A tyrosine in a loop near the target's C-terminus lay within reach of all three binding loops (CDRs) of the starting nanobody. The target was a DUF4362 domain-containing protein from Bacillales. Every structure and binding outcome described here was computed, and none was measured.

Target sequence: MLLGCQQENETSNPKKIYSTEDVKESDVVDRHGEISNIDIFETFIDHVRSGVKDEIRISVYTTEGDPIFHNLNYDVNKIQYTYDNSQDVYAGTGKGKESTSCSNIESRNTENGVEYYLTECTSEVGNSFYFRVSN

Starting nanobody: QVQLAESGGGLVQPGGSLRLSCSASGGNFKYFAMGWYRQAPGKQRELVASIFPVSTTNTNYADSVKGRFTISRDNVEKRVYLEMNNLKPEDTAVYYCNAFYRNRDYWGQGTQVTVSS

Co-folded model of the target and the binder:
């Protein structure tokens, strides 16, 4: 903030805040397959299966170090999912938050780990969710 | 109906490079989780590299190819690529393009990569 009392530069004050500090210590964090706070994710899965409200955020880092946020909010009836790539500098015109409502979160076993995905979503935004827990 | 087609395989000497390409049709490509798998004779098919839906830079690699292979996608042209550098005889396999979309896997026909003197 230069010359705070002077306003002749207000049209040239284009500071954007990009922050990996928006990734919280309570997030499930995926750094190229290396996952932190996996117990928070596993608890969320257990809660969905047992009908207990829960909400988590999964922060997945791009190669350039930008976080992509996946919010999952289970309200006992549905999973409300939000995809947020607003901090991904490579997203282009597709930046922003998009949300959908899904019936379930399901998994499949592969040789390379367990893959999780959303099912019966009201929009294809739900297909943005893809999370692998490696062996 | 998702359909995948690979190209770019061939014979190359150790230390050489190849670029595999996979074209996709059907479905909404932006939302495909894309991957490259390979299967050598007598071995199980294994993941080589994968790239998340939507993102062009959110990728994972098998340890054996890290630093040598690069997966990328072009959501406009509906293609995924595997750039393979510093190829070794151990990389010899049939390479398959994979898409995961709406709870189903789709596979290409495979393309042979042979690394030999």

Numbering is sequential along each chain, not by an antibody scheme. That tyrosine, target Tyr130, met binder Ala33, Pro53 and Phe100. Target Glu124 engaged binder Asn28, Tyr31, Tyr101 and Arg102, while target Arg108 formed a salt bridge with binder Asp105.

## Mutant 1

F52R, T56D and R102A left predicted affinity about unchanged, so the starting design stayed. In CDR2, Arg52 kept the phenylalanine's contact with target Val60 and added a salt bridge to target Asp30, while Asp56 found no lasting partner. In CDR3, Ala102 gave up the bridge to target Glu124. Gain and loss may have cancelled.

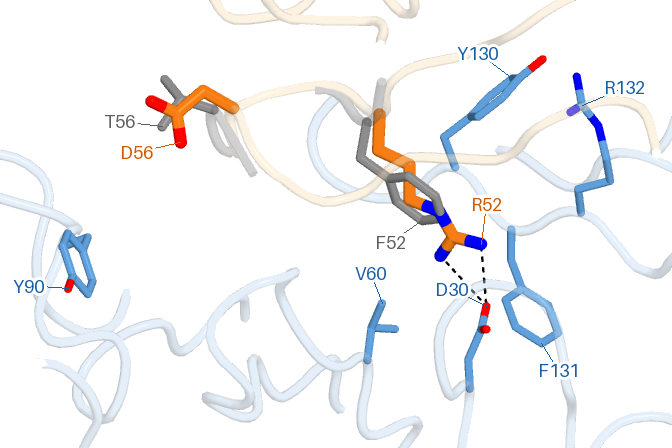
F52R and T56D near target Asp30, Val60 and Tyr90, with old side chains gray, new ones orange and target residues blue. Only one of the repeated predictions is pictured each time, with dashes for its possible hydrogen bonds; the text goes by what most predictions agree on, which may be fewer bonds.

## Mutant 2

A33M with F100E was predicted to destabilize the complex greatly. Ala33 in CDR1 had touched target Tyr130, and Phe100 in CDR3 had rested against target Arg108, Tyr117 and Tyr130. The mutant could not be placed reliably. A carboxylate is plausibly a poor substitute for a ring among tyrosines, though the methionine may also have contributed.

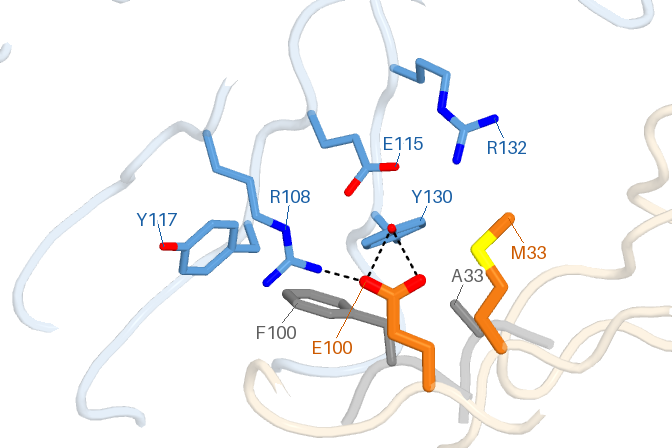
F100E and A33M with target Arg108, Tyr117 and Tyr130.

## Mutant 3

A33L and Y101F were computed to be favorable and gave the best design so far. Leu33 still met target Tyr130, offering more nonpolar surface than alanine. Lacking a hydroxyl, Phe101 in CDR3 lost the hydrogen bond and packing with target Glu124 and lay against target Asn127.

The binder also shifted, parting its Pro53 from target Asn127, its Val54 from target Tyr83 and its Thr57 backbone from that of target Thr63. Neither mutation could be credited alone.

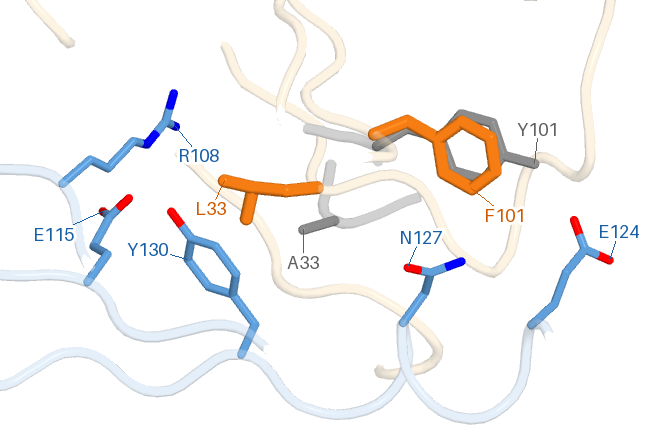
Y101F and A33L with target Glu124, Asn127 and Tyr130.

## Mutant 4

Predicted affinity decreased sharply with L33I, N58D and D105N. Previously, Leu33 had contacted target Tyr130, Asn58 in CDR2 had grazed target Val60, and Asp105 in CDR3 had paired with target Arg108. No dependable binding mode remained. Neutralizing the aspartate or moving the branch of residue 33 nearer the backbone could have been responsible.

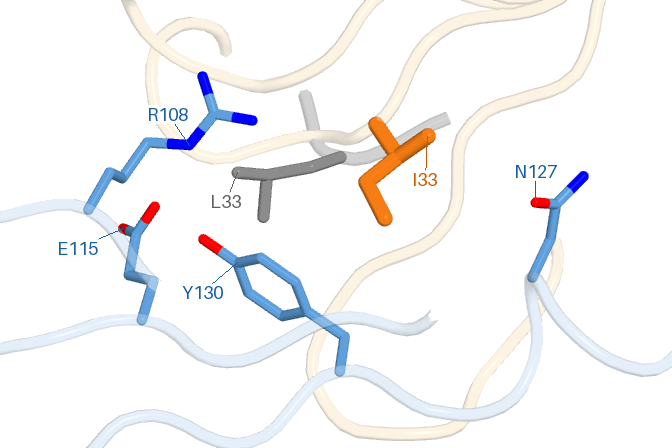
L33I with target Arg108, Asn127 and Tyr130.

## Mutant 5

F52R, now alone, was expected to hurt badly. In the shifted complex, binder Phe52 lay against target Tyr130, and with arginine no convincing arrangement emerged. The ring may have mattered more here than in the starting design, where it had faced target Val60.

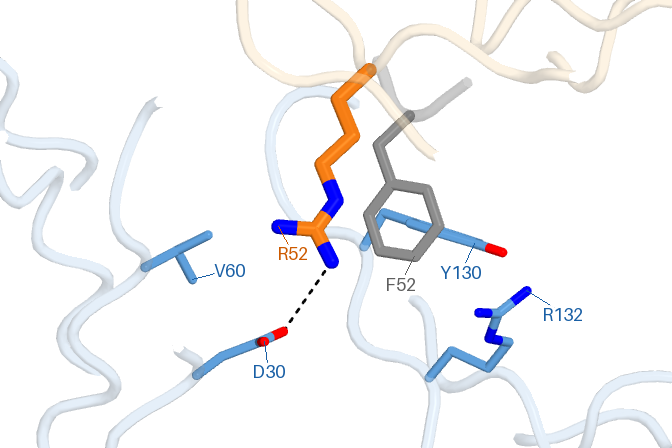
F52R with target Asp30, Val60 and Tyr130.

## Mutant 6

V54Q, T56D and R102A were predicted to stabilize the complex, and all were carried forward. Val54 in CDR2 had only leaned on target Ser128. The longer, polar glutamine also hydrogen-bonded to it and reached target Tyr83. Position 56 remained without a stable partner, and position 102 traded a faint contact with target Glu124 for one with Asn127.

Elsewhere, binder Phe101 gained contact with target Glu124, and binder Asn103 with target Thr119. The glutamine offered the most visible explanation, but it was not tested alone.

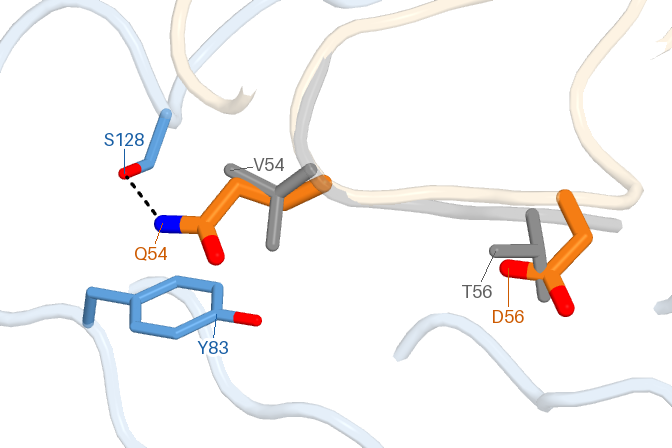
V54Q and T56D with target Tyr83 and Ser128.

## Mutant 7

Y31M with F101V was computed to be highly unfavorable. Tyr31 in CDR1 had covered target Glu124, Val125 and Asn127, and binder Phe101 had shared Glu124 and Asn127. Without these rings, the binder's placement was uncertain, suggesting that this helical patch suited broad, flat side chains.

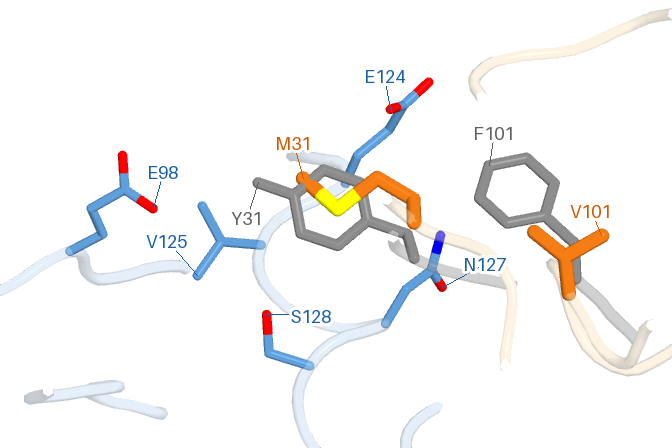
Y31M and F101V with target Glu124, Val125 and Asn127.

## Mutant 8

With N103P, predicted affinity increased, making this the best design so far. Asn103 in CDR3 had hydrogen-bonded to target Tyr117 and contacted Thr119, whereas proline only brushed Tyr117. Binder Ala102 settled onto that tyrosine, while binder Tyr31 and Pro53 lost contact with target Asn127 and Tyr130, respectively. The contacts alone did not explain the gain. Proline restricts the backbone and may have held the loop in a useful shape.

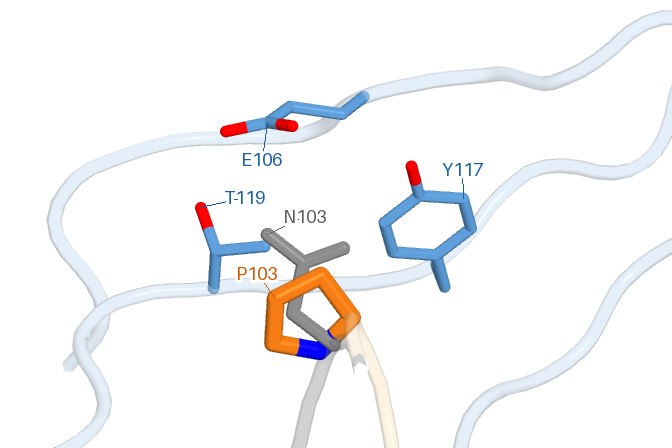
N103P with target Tyr117 and Thr119.

## Mutant 9

Together, N28T, L33F and T57S were expected to hurt. In CDR1, Thr28 preserved the hydrogen bond to target Glu124, and Phe33 stayed on target Tyr130. In CDR2, Ser57 formed backbone hydrogen bonds with target Thr63, which threonine had only skimmed, and Gln54 gained one with target Tyr83. These added bonds left the poorer outcome unexplained.

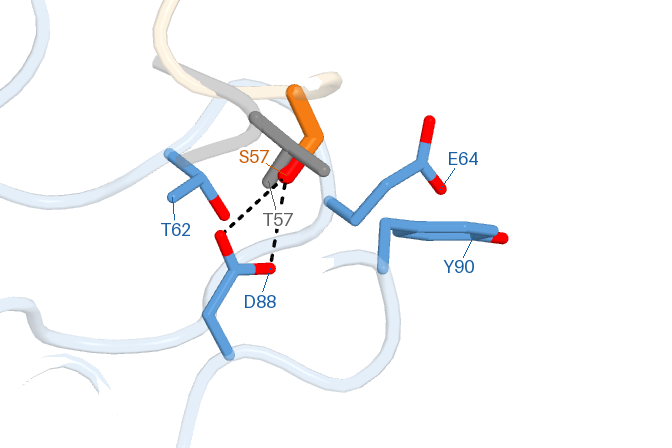
T57S with target Thr62 and Glu64, the old binder laid onto the new pose.

## Mutant 10

F52R, tried on the proline-containing design, was computed to be roughly neutral and was not kept. Arginine replaced ring packing on target Tyr130 with a hydrogen bond to its backbone, bridged to target Asp30 and touched target Val60. Binder Thr57 regained its backbone bond with target Thr63 and binder Pro103 closed on target Tyr117, but binder Gln54 lost packing on target Ser128. Compared with mutant 5, this showed how much a mutation's predicted effect depended on the surrounding sequence.

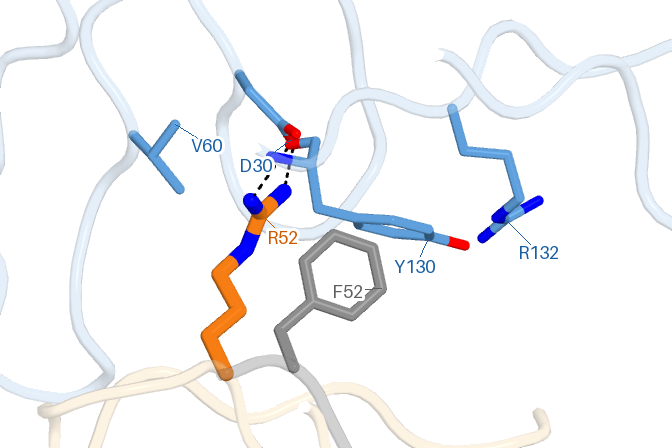
F52R with target Asp30, Val60, Tyr130 and Arg132.

## Mutant 11

Y31W and F52Y brought a large decrease in predicted affinity. Trp31 retained target Glu124 and Val125, adding a hydrogen bond to the former and contact with target Asn127. Tyr52 stayed against target Tyr130 and bonded to its backbone. However, binder Gln54 lost its packing on target Tyr83 and Ser128, so the bulkier rings may have gained local contacts at the expense of CDR2's fit.

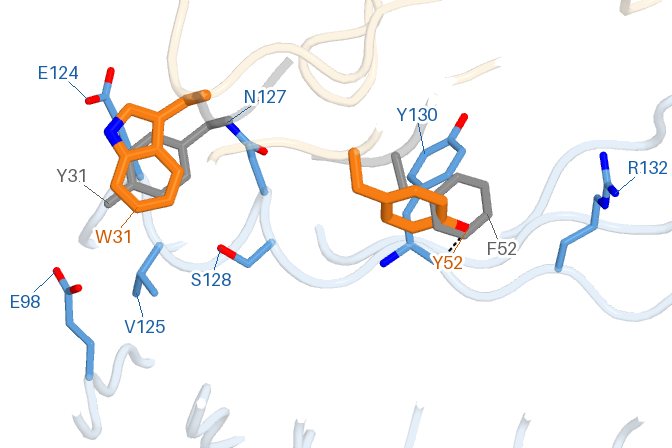
Y31W and F52Y with target Glu124, Asn127 and Tyr130.

## Mutant 12

F52T, D56F and A102I were predicted to destabilize the complex severely. Thr52 scarcely reached target Tyr130, where phenylalanine had rested, and Phe56, like aspartate, had no consistent contact. Ile102 kept target Tyr117 and, along with binder Tyr31, gained target Asn127. Lost packing at position 52 was a plausible cause, though not an isolated one.

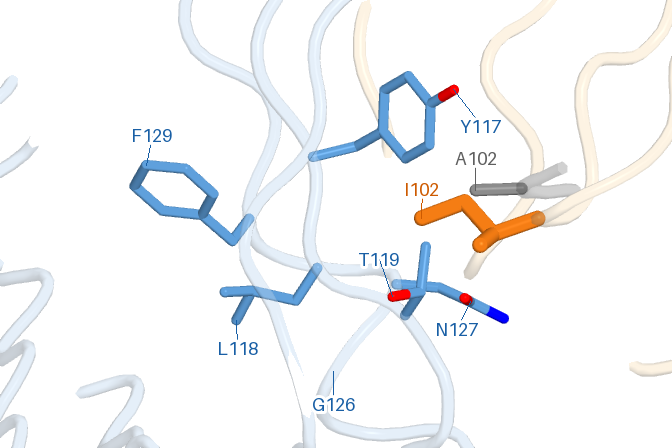
A102I with target Tyr117, Thr119 and Asn127.

## Mutant 13

The combination of N28D, Q54G and F101Y was computed to be unfavorable. Asp28 put a negative charge beside target Glu124, where asparagine had made a hydrogen bond. Gly54 surrendered the glutamine's hold on target Ser128 and hardly met Tyr83. Tyr101 kept the ring contacts and restored a hydrogen bond to target Glu124, apparently too little to offset the likely repulsion and lost packing.

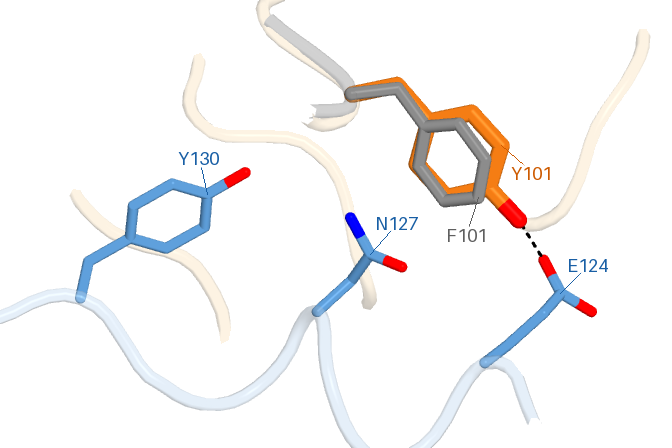
F101Y with target Glu124, Asn127 and Tyr130.

## Mutant 14

S55G was expected to help and became part of the best design so far. Ser55 in CDR2 had lightly touched target Asp88, while glycine lay loosely by target Thr62, Ile68 and Tyr83. The clearer changes came elsewhere: binder Tyr31 and Pro53 recovered target Asn127 and Tyr130, respectively, and binder Asn58 hydrogen-bonded to target Asp30. Glycine's small size and backbone freedom may have let the loop seat better.

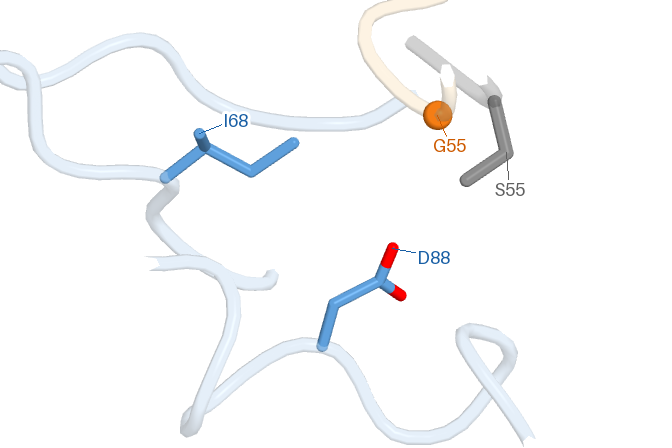
S55G with target Ile68 and Asp88.

## Mutant 15

Predicted affinity decreased steeply with P53W, G55T and D56L, all in CDR2. Trp53 lay on target Ser128 instead of the proline's partner, Tyr130. Positions 55 and 56 still made only glancing contacts, now with target Thr62 and Thr63. The hydrogen bonds from binder Gln54 to target Ser128 and binder Asn58 to target Asp30 disappeared, suggesting that the added bulk had unseated the loop.

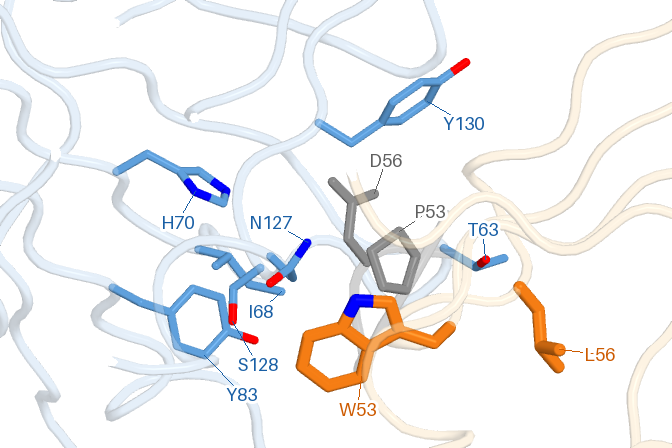
P53W and D56L with target Thr63, Ser128 and Tyr130.

## Mutant 16

Y31I alone was computed to be strongly unfavorable. The binder's tyrosine had spanned target Glu124, Val125 and Asn127, and isoleucine yielded no trustworthy complex. A shorter, branched side chain probably could not cover that surface, consistent with mutant 7.

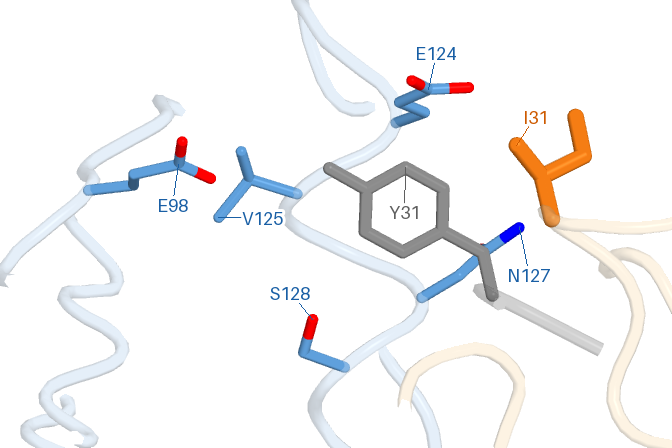
Y31I with target Glu124, Val125 and Asn127.

## Final design

Mutant 14 was the best overall, with predicted affinity far above that of the start and a confidently modelled interface. It carried A33L, V54Q, S55G, T56D, Y101F, R102A and N103P.

Final sequence: QVQLAESGGGLVQPGGSLRLSCSASGGNFKYFLMGWYRQAPGKQRELVASIFPQGDTNTNYADSVKGRFTISRDNVEKRVYLEMNNLKPEDTAVYYCNAFFAPRDYWGQGTQVTVSS

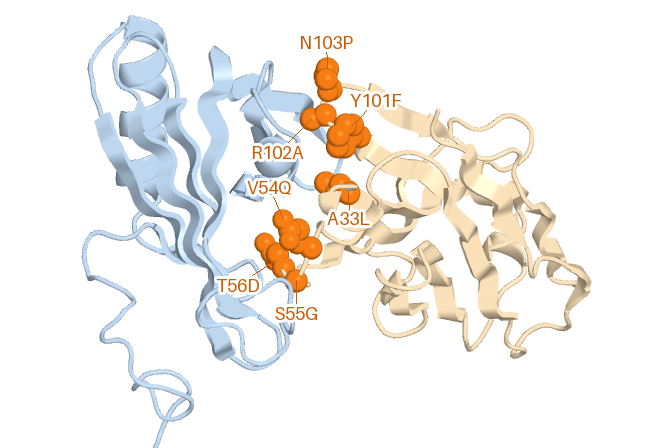
The whole final complex, with the target pale blue, the binder pale orange and side chains that differ from the start as orange spheres.

The predictions favored a binder that surrounded target Tyr130 with nonpolar side chains: Leu33, Phe52, Pro53, Phe100 and Ala102. The target's Glu124 to Asn127 patch suited the rings of binder Tyr31 and Phe101. Polar anchors completed the fit, with neutral binder amides at 28, 54 and 58 bonding to target Glu124, Ser128 and Asp30, respectively, and binder Asp105 pairing with target Arg108. Binder residues 59 to 61, never mutated, added contacts with target Asn112 and Arg132. Gly55 and Pro103 in the binder were each predicted to help despite little direct contact, probably through loop shape.

The predictions argued against losing the ring at binder position 31. Less certainly, since these mutations came in groups, they disfavored acids at 28 or 100, a small residue at 52, larger rings at 31 and 52 together, and added bulk across 53 to 56. Extra hydrogen bonds or salt bridges did not by themselves ensure higher predicted affinity.